Scientist: The target is a phage antirepressor KilAC domain-containing protein from Gammaproteobacteria: PKAPKAAFVDHYVDVGTSKSLRETAKILKMPEKAMIERLIEDRLLFRQSGKLLPFASEKVKPLFTVKTGTAECGHNYTQTRVTAEGMRFIAEQYATELML

The starting antibody Fv, numbered sequentially along each chain, is: VH: QVQLPESGPRLVKPSETLSLTCSVSGESINSDDLLWTWIRQHPGKGLEWIGNIKSSGKTFYSPSLKTRLTISIDTSKNQFYLRLNSATAADTAVYYCARIVQRTDYYGNETDTIDVWGQGTTVTVSS VL: DIVMTQSPLSLPVTPGEPASISCRSSQSVVDDNDNTALDWYLQKPGQSPQLLIYLVEKRDSGVPDRFSGSGSGTYFTLKISRVEAEDVGVYYCMQMLRIPATFGQGTKVEIK

Folding the sequences together gives this model.
């Protein structure tokens, strides 16, 4: 029942790079905060010191990647990003509930 | 309770070096999650960012000041410092040291922000 | 440099009335992680600046809920729903996305 939305997502993510959580929500046409809340509730992401991080389980590992770096002003950042597989998973799991 | 008193000479002669110390109390300056910053406020004017430093000693300077500017840190004394060479009257200001932290909202959006400021110290550059 | 332009620069208010301050950035203040890096600070008379709002709209701990921030893109607003005497001072917007970090010129709020 979610095949057309999954095909739509596959078209947008075939370029192959990870996307931020905000960009993921925009691509999937989901409310950002609702999407993130479901990812936390379903134990795909968790909070540590304010940051959103993926669980280390084999189920979750292919869905997300963690980008690190240093901002222009000097702070070190850690950002969870969504892989192509993660985009497909999120679309398939939450499309009926969250897609606008 | 984190406090950041600034200290140093309040009067500096033109062409000399402006030197200030920020003494951090209430927490260790040696943290990878924090940045330490100097900001100044010119008489009757707004705020100007000077530069940042990490506990590692890595610095990030305002381009307009960087040729004269040195910010340094001594984690064993829990202090960081400002040196501004070749002072002119344009350097007369209130100088603040401050702490930069990473803040997040409920959904993981994040930014750097200045959450604790020192009391400020006035430095006058005059003959 | 990202220029932060505030309006008005002077804002006399009557206690109990609302106040609104705008801030316009010359360039986007959206970081590479899609966060909007826009803060508001208040400097009360004789005091150091203090953080009020970060991430456009999030109040720092202890900041009363009569303060609210909003905006997107390059245009941002700080509102005080009912001004109190303790709210007087100079309000600054600020970005630290690009070096140099820059502040707006400040908006002086005072009781008339």

Colleague: All structures and binding effects here are computed rather than measured.

Scientist: Does histidine in place of light Asn35, in CDR-L1, leave binding intact?

Colleague: Yes, predicted binding is essentially untouched. Asparagine grazes target Arg22, while histidine grazes target Gln79. Light Asp34 loses its backbone hydrogen bond to Arg22 at no apparent cost. The starting design remains the running best.

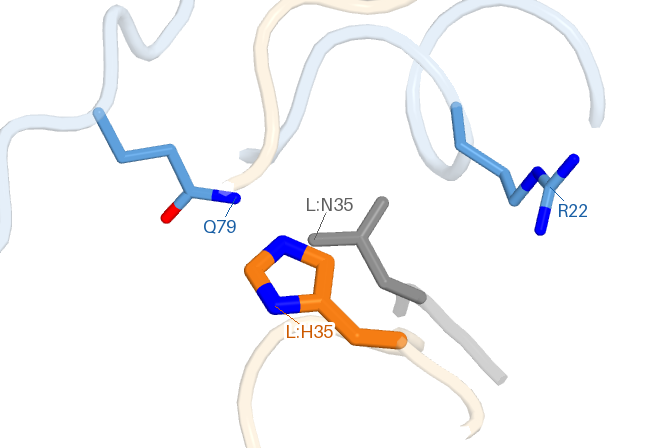
Histidine in place of light Asn35 with target Arg22 and Gln79, showing the old side chain in gray, the new in orange and the target's residues in blue. Throughout, dashed lines are the polar contacts of just the one model drawn; the text goes by what most predictions agree on, which may be fewer bonds.

Scientist: True or false: leucine in place of heavy Glu110, in CDR-H3, would outperform the running best.

Colleague: False, the two are predicted to tie. A salt bridge with target Lys51 gives way to packing against target Tyr77, perhaps an even trade. Glutamate stays.

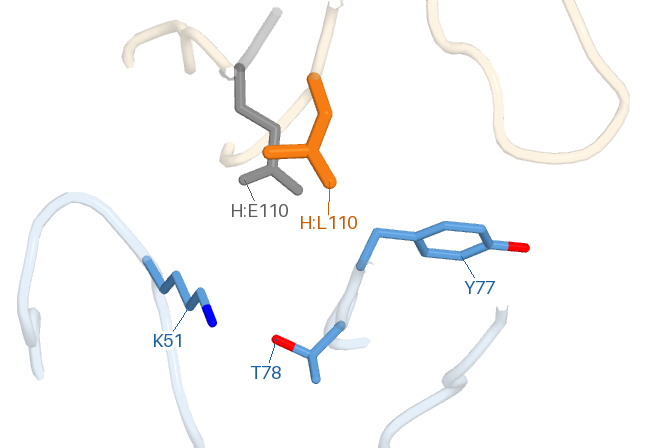
Leucine in place of heavy Glu110, with target Lys51, Tyr77 and Thr78.

Scientist: Do aspartate in place of heavy Asn52, serine in place of heavy Thr104 and lysine in place of heavy Gly108 weaken or strengthen the grip?

Colleague: They weaken the predicted grip greatly and are dropped. Asn52, in CDR-H2, normally hydrogen-bonds to the backbone of target Cys73, Thr104 rests on target Gly50, and Gly108 lies close by. The variant cannot be placed reliably on the target, so its contacts offer no explanation.

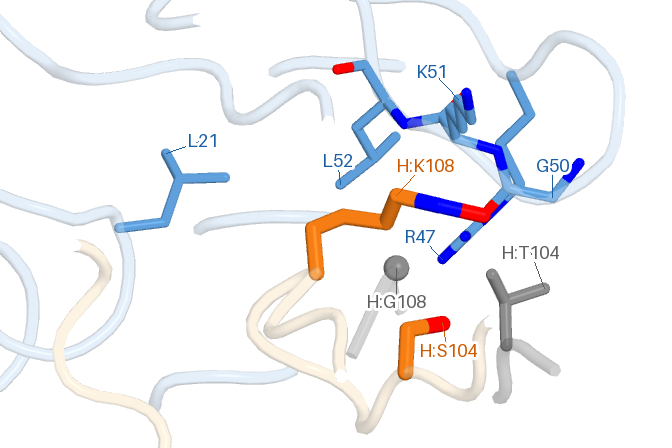
Lysine in place of heavy Gly108 and serine in place of heavy Thr104, with target Arg47, Gly50, Lys51 and Leu52.

Scientist: Should I expect binding to change with leucine in place of heavy Lys54, serine in place of heavy Gln102 and glutamate in place of light Asn35?

Colleague: Expect it to stay about level. Leucine still touches target Gly74 but cannot make lysine's hydrogen bond to that backbone. Serine keeps the contact with target His75, and glutamate adds a salt bridge with target Arg22. Gain and loss may cancel, and none is kept.

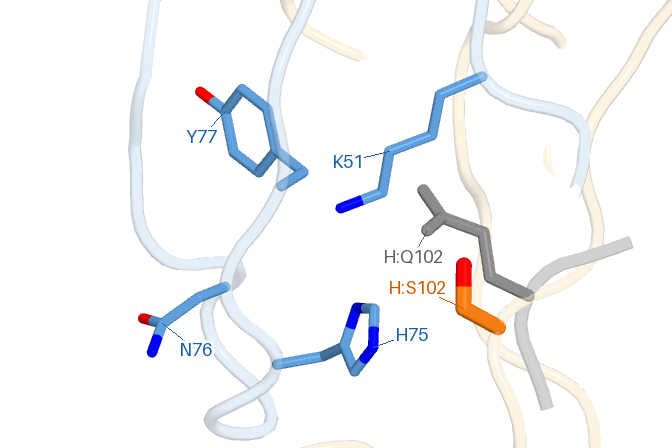
Serine in place of heavy Gln102, with target His75, Asn76 and Tyr77.

Scientist: Were the binder to carry tyrosine in place of heavy Phe60, tyrosine in place of heavy Thr104 and histidine in place of light Asn35, how would it fare?

Colleague: Far better, by prediction, and it becomes the running best. Tyr60 covers target Cys73 and Gly74, as phenylalanine does. Tyr104 extends threonine's contact with target Gly50 to Lys51, and His35 settles against target Tyr77. Heavy Tyr107 also reaches target Leu21. Broader packing may explain the gain. Histidine alone makes no difference earlier, but the three cannot be separated here.

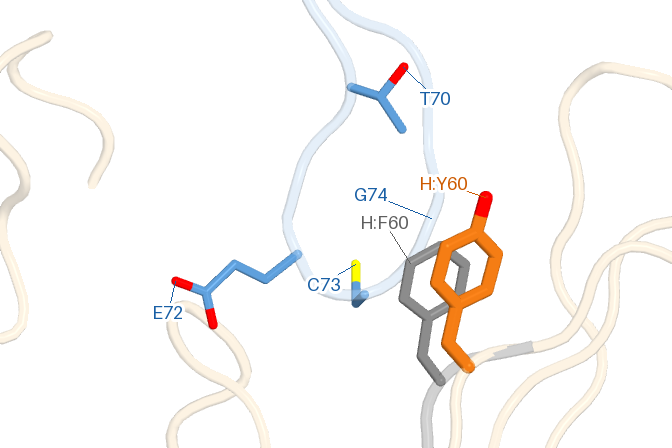
Tyrosine in place of heavy Phe60, with target Glu72, Cys73 and Gly74.

Scientist: True or false: aspartate in place of heavy Tyr104, with glutamine in place of heavy Glu110, makes a weaker binder.

Colleague: True, it is predicted to be weaker, so both are discarded. Aspartate touches target Gly50 but no longer Lys51. Glutamine keeps contact with target Tyr77, leaves His75 and bonds to the Thr78 backbone. Polar contacts appear elsewhere too, but apparently do not repay the lost packing.

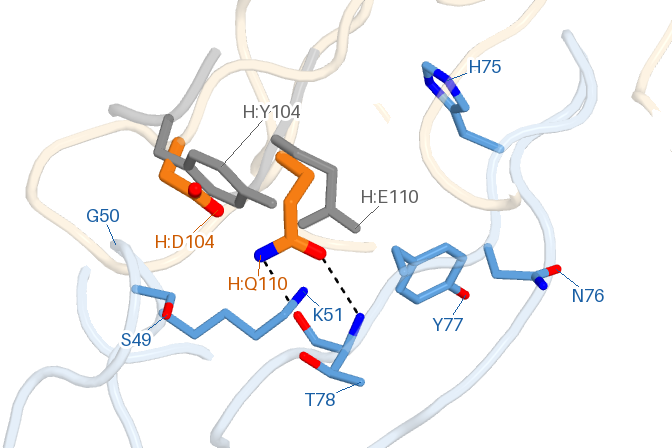
Glutamine in place of heavy Glu110 and aspartate in place of heavy Tyr104, with target Gly50, Lys51, Tyr77 and Thr78.

Scientist: Do aspartate in place of heavy Tyr107 and alanine in place of light Val56 leave binding intact?

Colleague: Yes, and they improve predicted binding, so both join the running best. Tyrosine lies against target Leu21, Arg22, Glu32 and Ile36, hydrogen-bonding to Glu32. Aspartate instead forms a salt bridge with Arg22, and heavy Asp105 gains one too. That pairing plausibly outweighs repulsion from nearby Glu32. Light position 56, in CDR-L2, makes no lasting contact either way, though an indirect effect is possible.

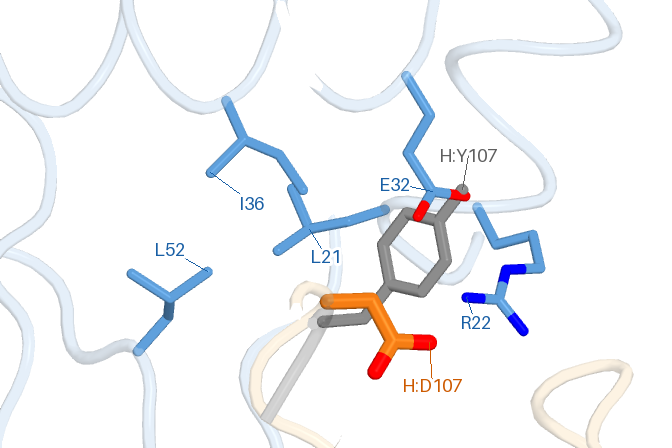
Aspartate in place of heavy Tyr107, with target Leu21, Arg22, Glu32 and Ile36.

Scientist: True or false: tryptophan in place of heavy Tyr104, asparagine in place of heavy Asp112 and arginine in place of light Asn33 would together outperform the running best.

Colleague: False, the variant is predicted to fall far short and is set aside. Tryptophan preserves the contacts with target Gly50 and Lys51. Asn112 still bonds to target His75 but leaves Cys73, as does heavy Leu35. Arginine lies against target Tyr77 and Gln79, without asparagine's hydrogen bond to Gln79. Any of these losses could matter.

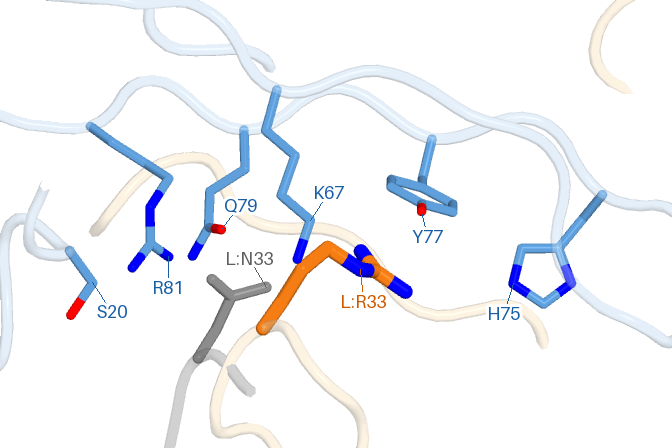
Arginine in place of light Asn33, with target Tyr77, Gln79 and Arg81.

Scientist: Does isoleucine in place of heavy Asn109 weaken or strengthen the grip?

Colleague: It strengthens the predicted grip, giving a new running best. Both side chains rest on target Gln79, and a nonpolar one may be cheaper to bury when no hydrogen bond is made. Elsewhere, heavy Tyr106 reaches target Glu37, and light Asp34 and His35 engage target Arg22, so part of the benefit may be indirect.

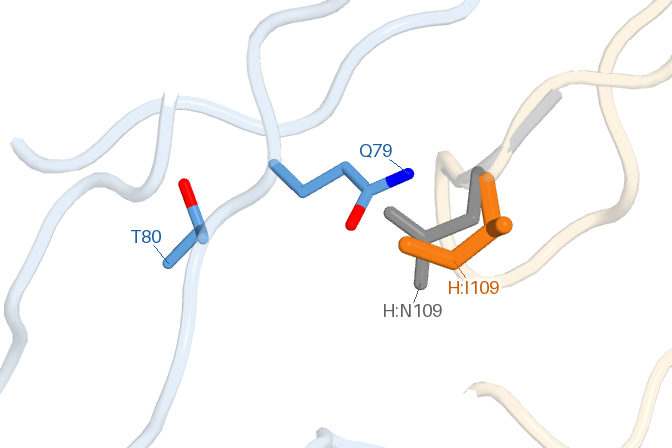
Isoleucine in place of heavy Asn109, with target Gln79 and Thr80.

Scientist: Should I expect glutamine in place of heavy Asp32, in CDR-H1, to change binding?

Colleague: No, expect essentially the same binding. Aspartate only brushes target Asn76, and glutamine makes no persistent contact, so little seems to be at stake. Aspartate stays.

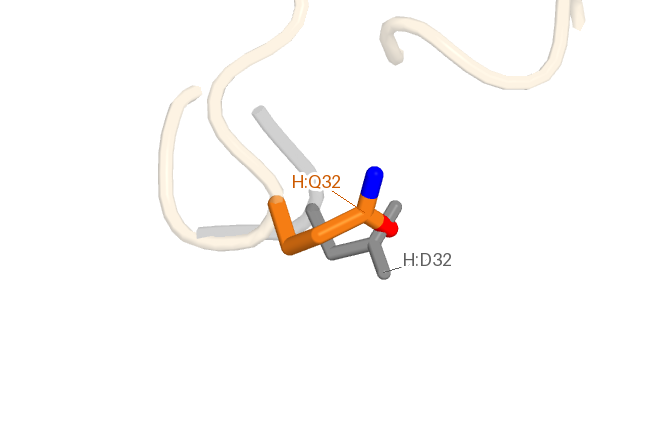
Glutamine in place of heavy Asp32, with no target residue close enough to draw.

Scientist: Were the binder to carry valine in place of heavy Tyr104 and serine in place of heavy Asp112, how would it fare?

Colleague: Likely worse, the predictions say, and neither is kept. Valine still touches target Gly50 and Lys51. Serine retains the hydrogen bond to target His75 but loses the packing against it and Cys73. Heavy Glu110 also leaves His75 for Lys51. A looser hold around His75 is one possible cause.

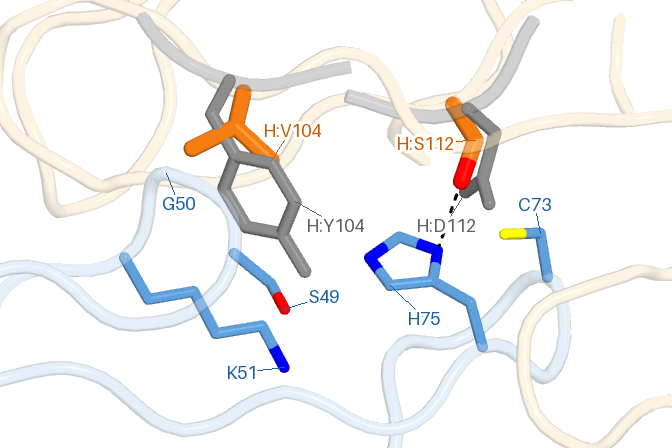
Valine in place of heavy Tyr104 and serine in place of heavy Asp112, with target Gly50, Lys51, Cys73 and His75.

Scientist: True or false: asparagine in place of heavy Asp105, with leucine in place of heavy Asp107, makes a weaker binder.

Colleague: True, predicted binding falls sharply, and the aspartates stay. Both salt bridges to target Arg22 vanish. Asparagine merely skims target Arg47, while leucine lies against target Arg22, Glu32 and Ile36. With aspartate also favored over tyrosine at heavy 107, this suggests that charge suits the patch better than bulk.

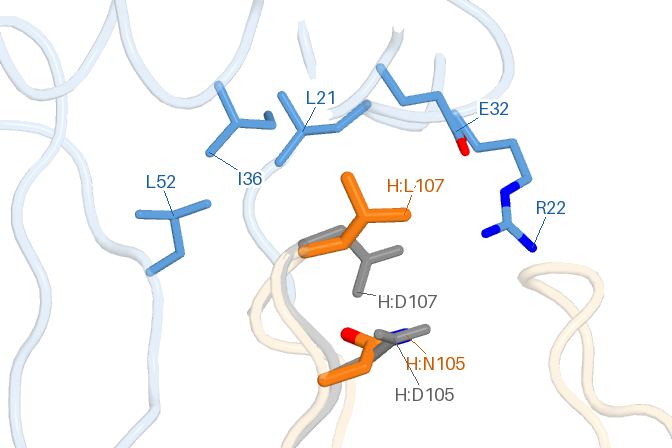
Leucine in place of heavy Asp107 and asparagine in place of heavy Asp105, with target Arg22, Glu32 and Ile36.

Scientist: Do lysine in place of heavy Tyr60 and glutamine in place of heavy Gly108 leave binding intact?

Colleague: No, they badly impair predicted binding and are dropped. Lysine still touches target Cys73 and Gly74. Glutamine makes many more contacts than glycine, including hydrogen bonds to the backbone of target Leu52 and Thr78. Yet heavy Ile109 loses its packing on target Gln79, and heavy Tyr106 its packing on target Arg47. The added bulk may displace CDR-H3, or the missing aromatic ring may be responsible.

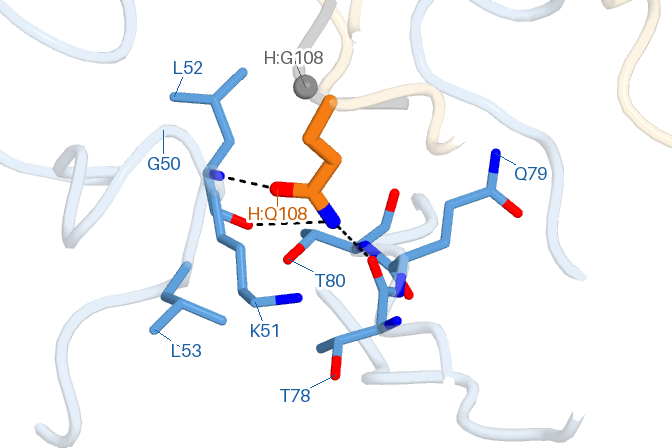
Glutamine in place of heavy Gly108, with target Lys51, Leu52, Thr78 and Gln79.

Scientist: True or false: arginine in place of heavy Leu35, phenylalanine in place of heavy Tyr60 and glycine in place of light Arg98 would together outperform the running best.

Colleague: False, they are predicted to do far worse, so the running best stands. Leucine, in CDR-H1, spans target Cys73, Gly74 and His75. Arginine touches His75 and bonds to the Cys73 backbone, while heavy Asn52 loses its own bond there. Phenylalanine keeps tyrosine's contacts, but glycine removes the CDR-L3 salt bridge with target Glu72. The blame may be shared.

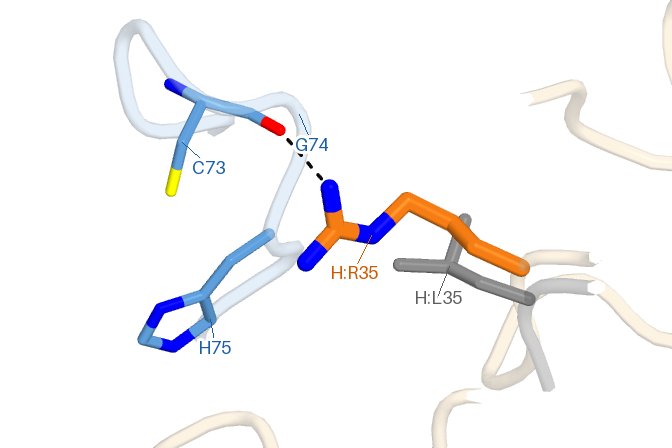
Arginine in place of heavy Leu35, with target Cys73, Gly74 and His75.

Scientist: Does serine in place of heavy Leu35 weaken or strengthen the grip?

Colleague: It weakens the predicted grip greatly, and leucine stays. Serine holds none of leucine's three contacts. Heavy Lys54 also loses packing on target Gly74, and heavy Gln102 on target His75. With this substitution tested alone, leucine's nonpolar bulk appears to support the surrounding interface.

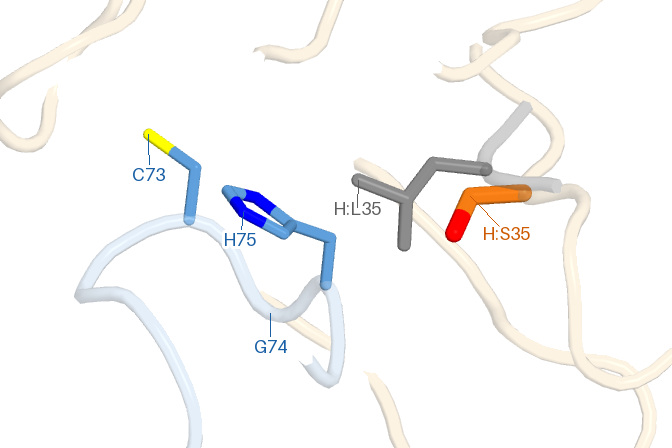
Serine in place of heavy Leu35, with target Cys73, Gly74 and His75.

Scientist: Which design is best overall?

Colleague: The one from the Ile109 step, predicted to bind far better than the start, with a confidently modelled interface. It carries heavy Tyr60, Tyr104, Asp107 and Ile109, and light His35 and Ala56: VH: QVQLPESGPRLVKPSETLSLTCSVSGESINSDDLLWTWIRQHPGKGLEWIGNIKSSGKTYYSPSLKTRLTISIDTSKNQFYLRLNSATAADTAVYYCARIVQRYDYDGIETDTIDVWGQGTTVTVSS VL: DIVMTQSPLSLPVTPGEPASISCRSSQSVVDDNDHTALDWYLQKPGQSPQLLIYLAEKRDSGVPDRFSGSGSGTYFTLKISRVEAEDVGVYYCMQMLRIPATFGQGTKVEIK

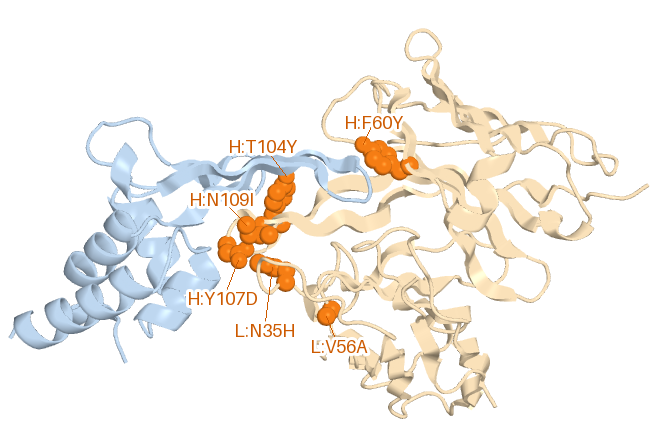
The final complex, with the target in pale blue, the binder in pale orange and side chains that differ from the start as orange spheres.

Scientist: What does this target want from a binder?

Colleague: The predictions favor a close fit around target Glu72 through His75: nonpolar leucine at heavy 35, an aromatic ring at heavy 60, hydrogen bonding from heavy Asn52 and Asp112, and a positive charge at light 98. They also favor aspartates at heavy 105 and 107 facing target Arg22, tyrosine at heavy 104 over target Gly50 and Lys51, and isoleucine at heavy 109 beside target Gln79.

They argue against shrinking heavy Leu35, removing both charges facing Arg22, enlarging heavy Gly108 or replacing heavy Asp112. Only the preferences for heavy Leu35 and Ile109 rest on single substitutions, so the others are less certain.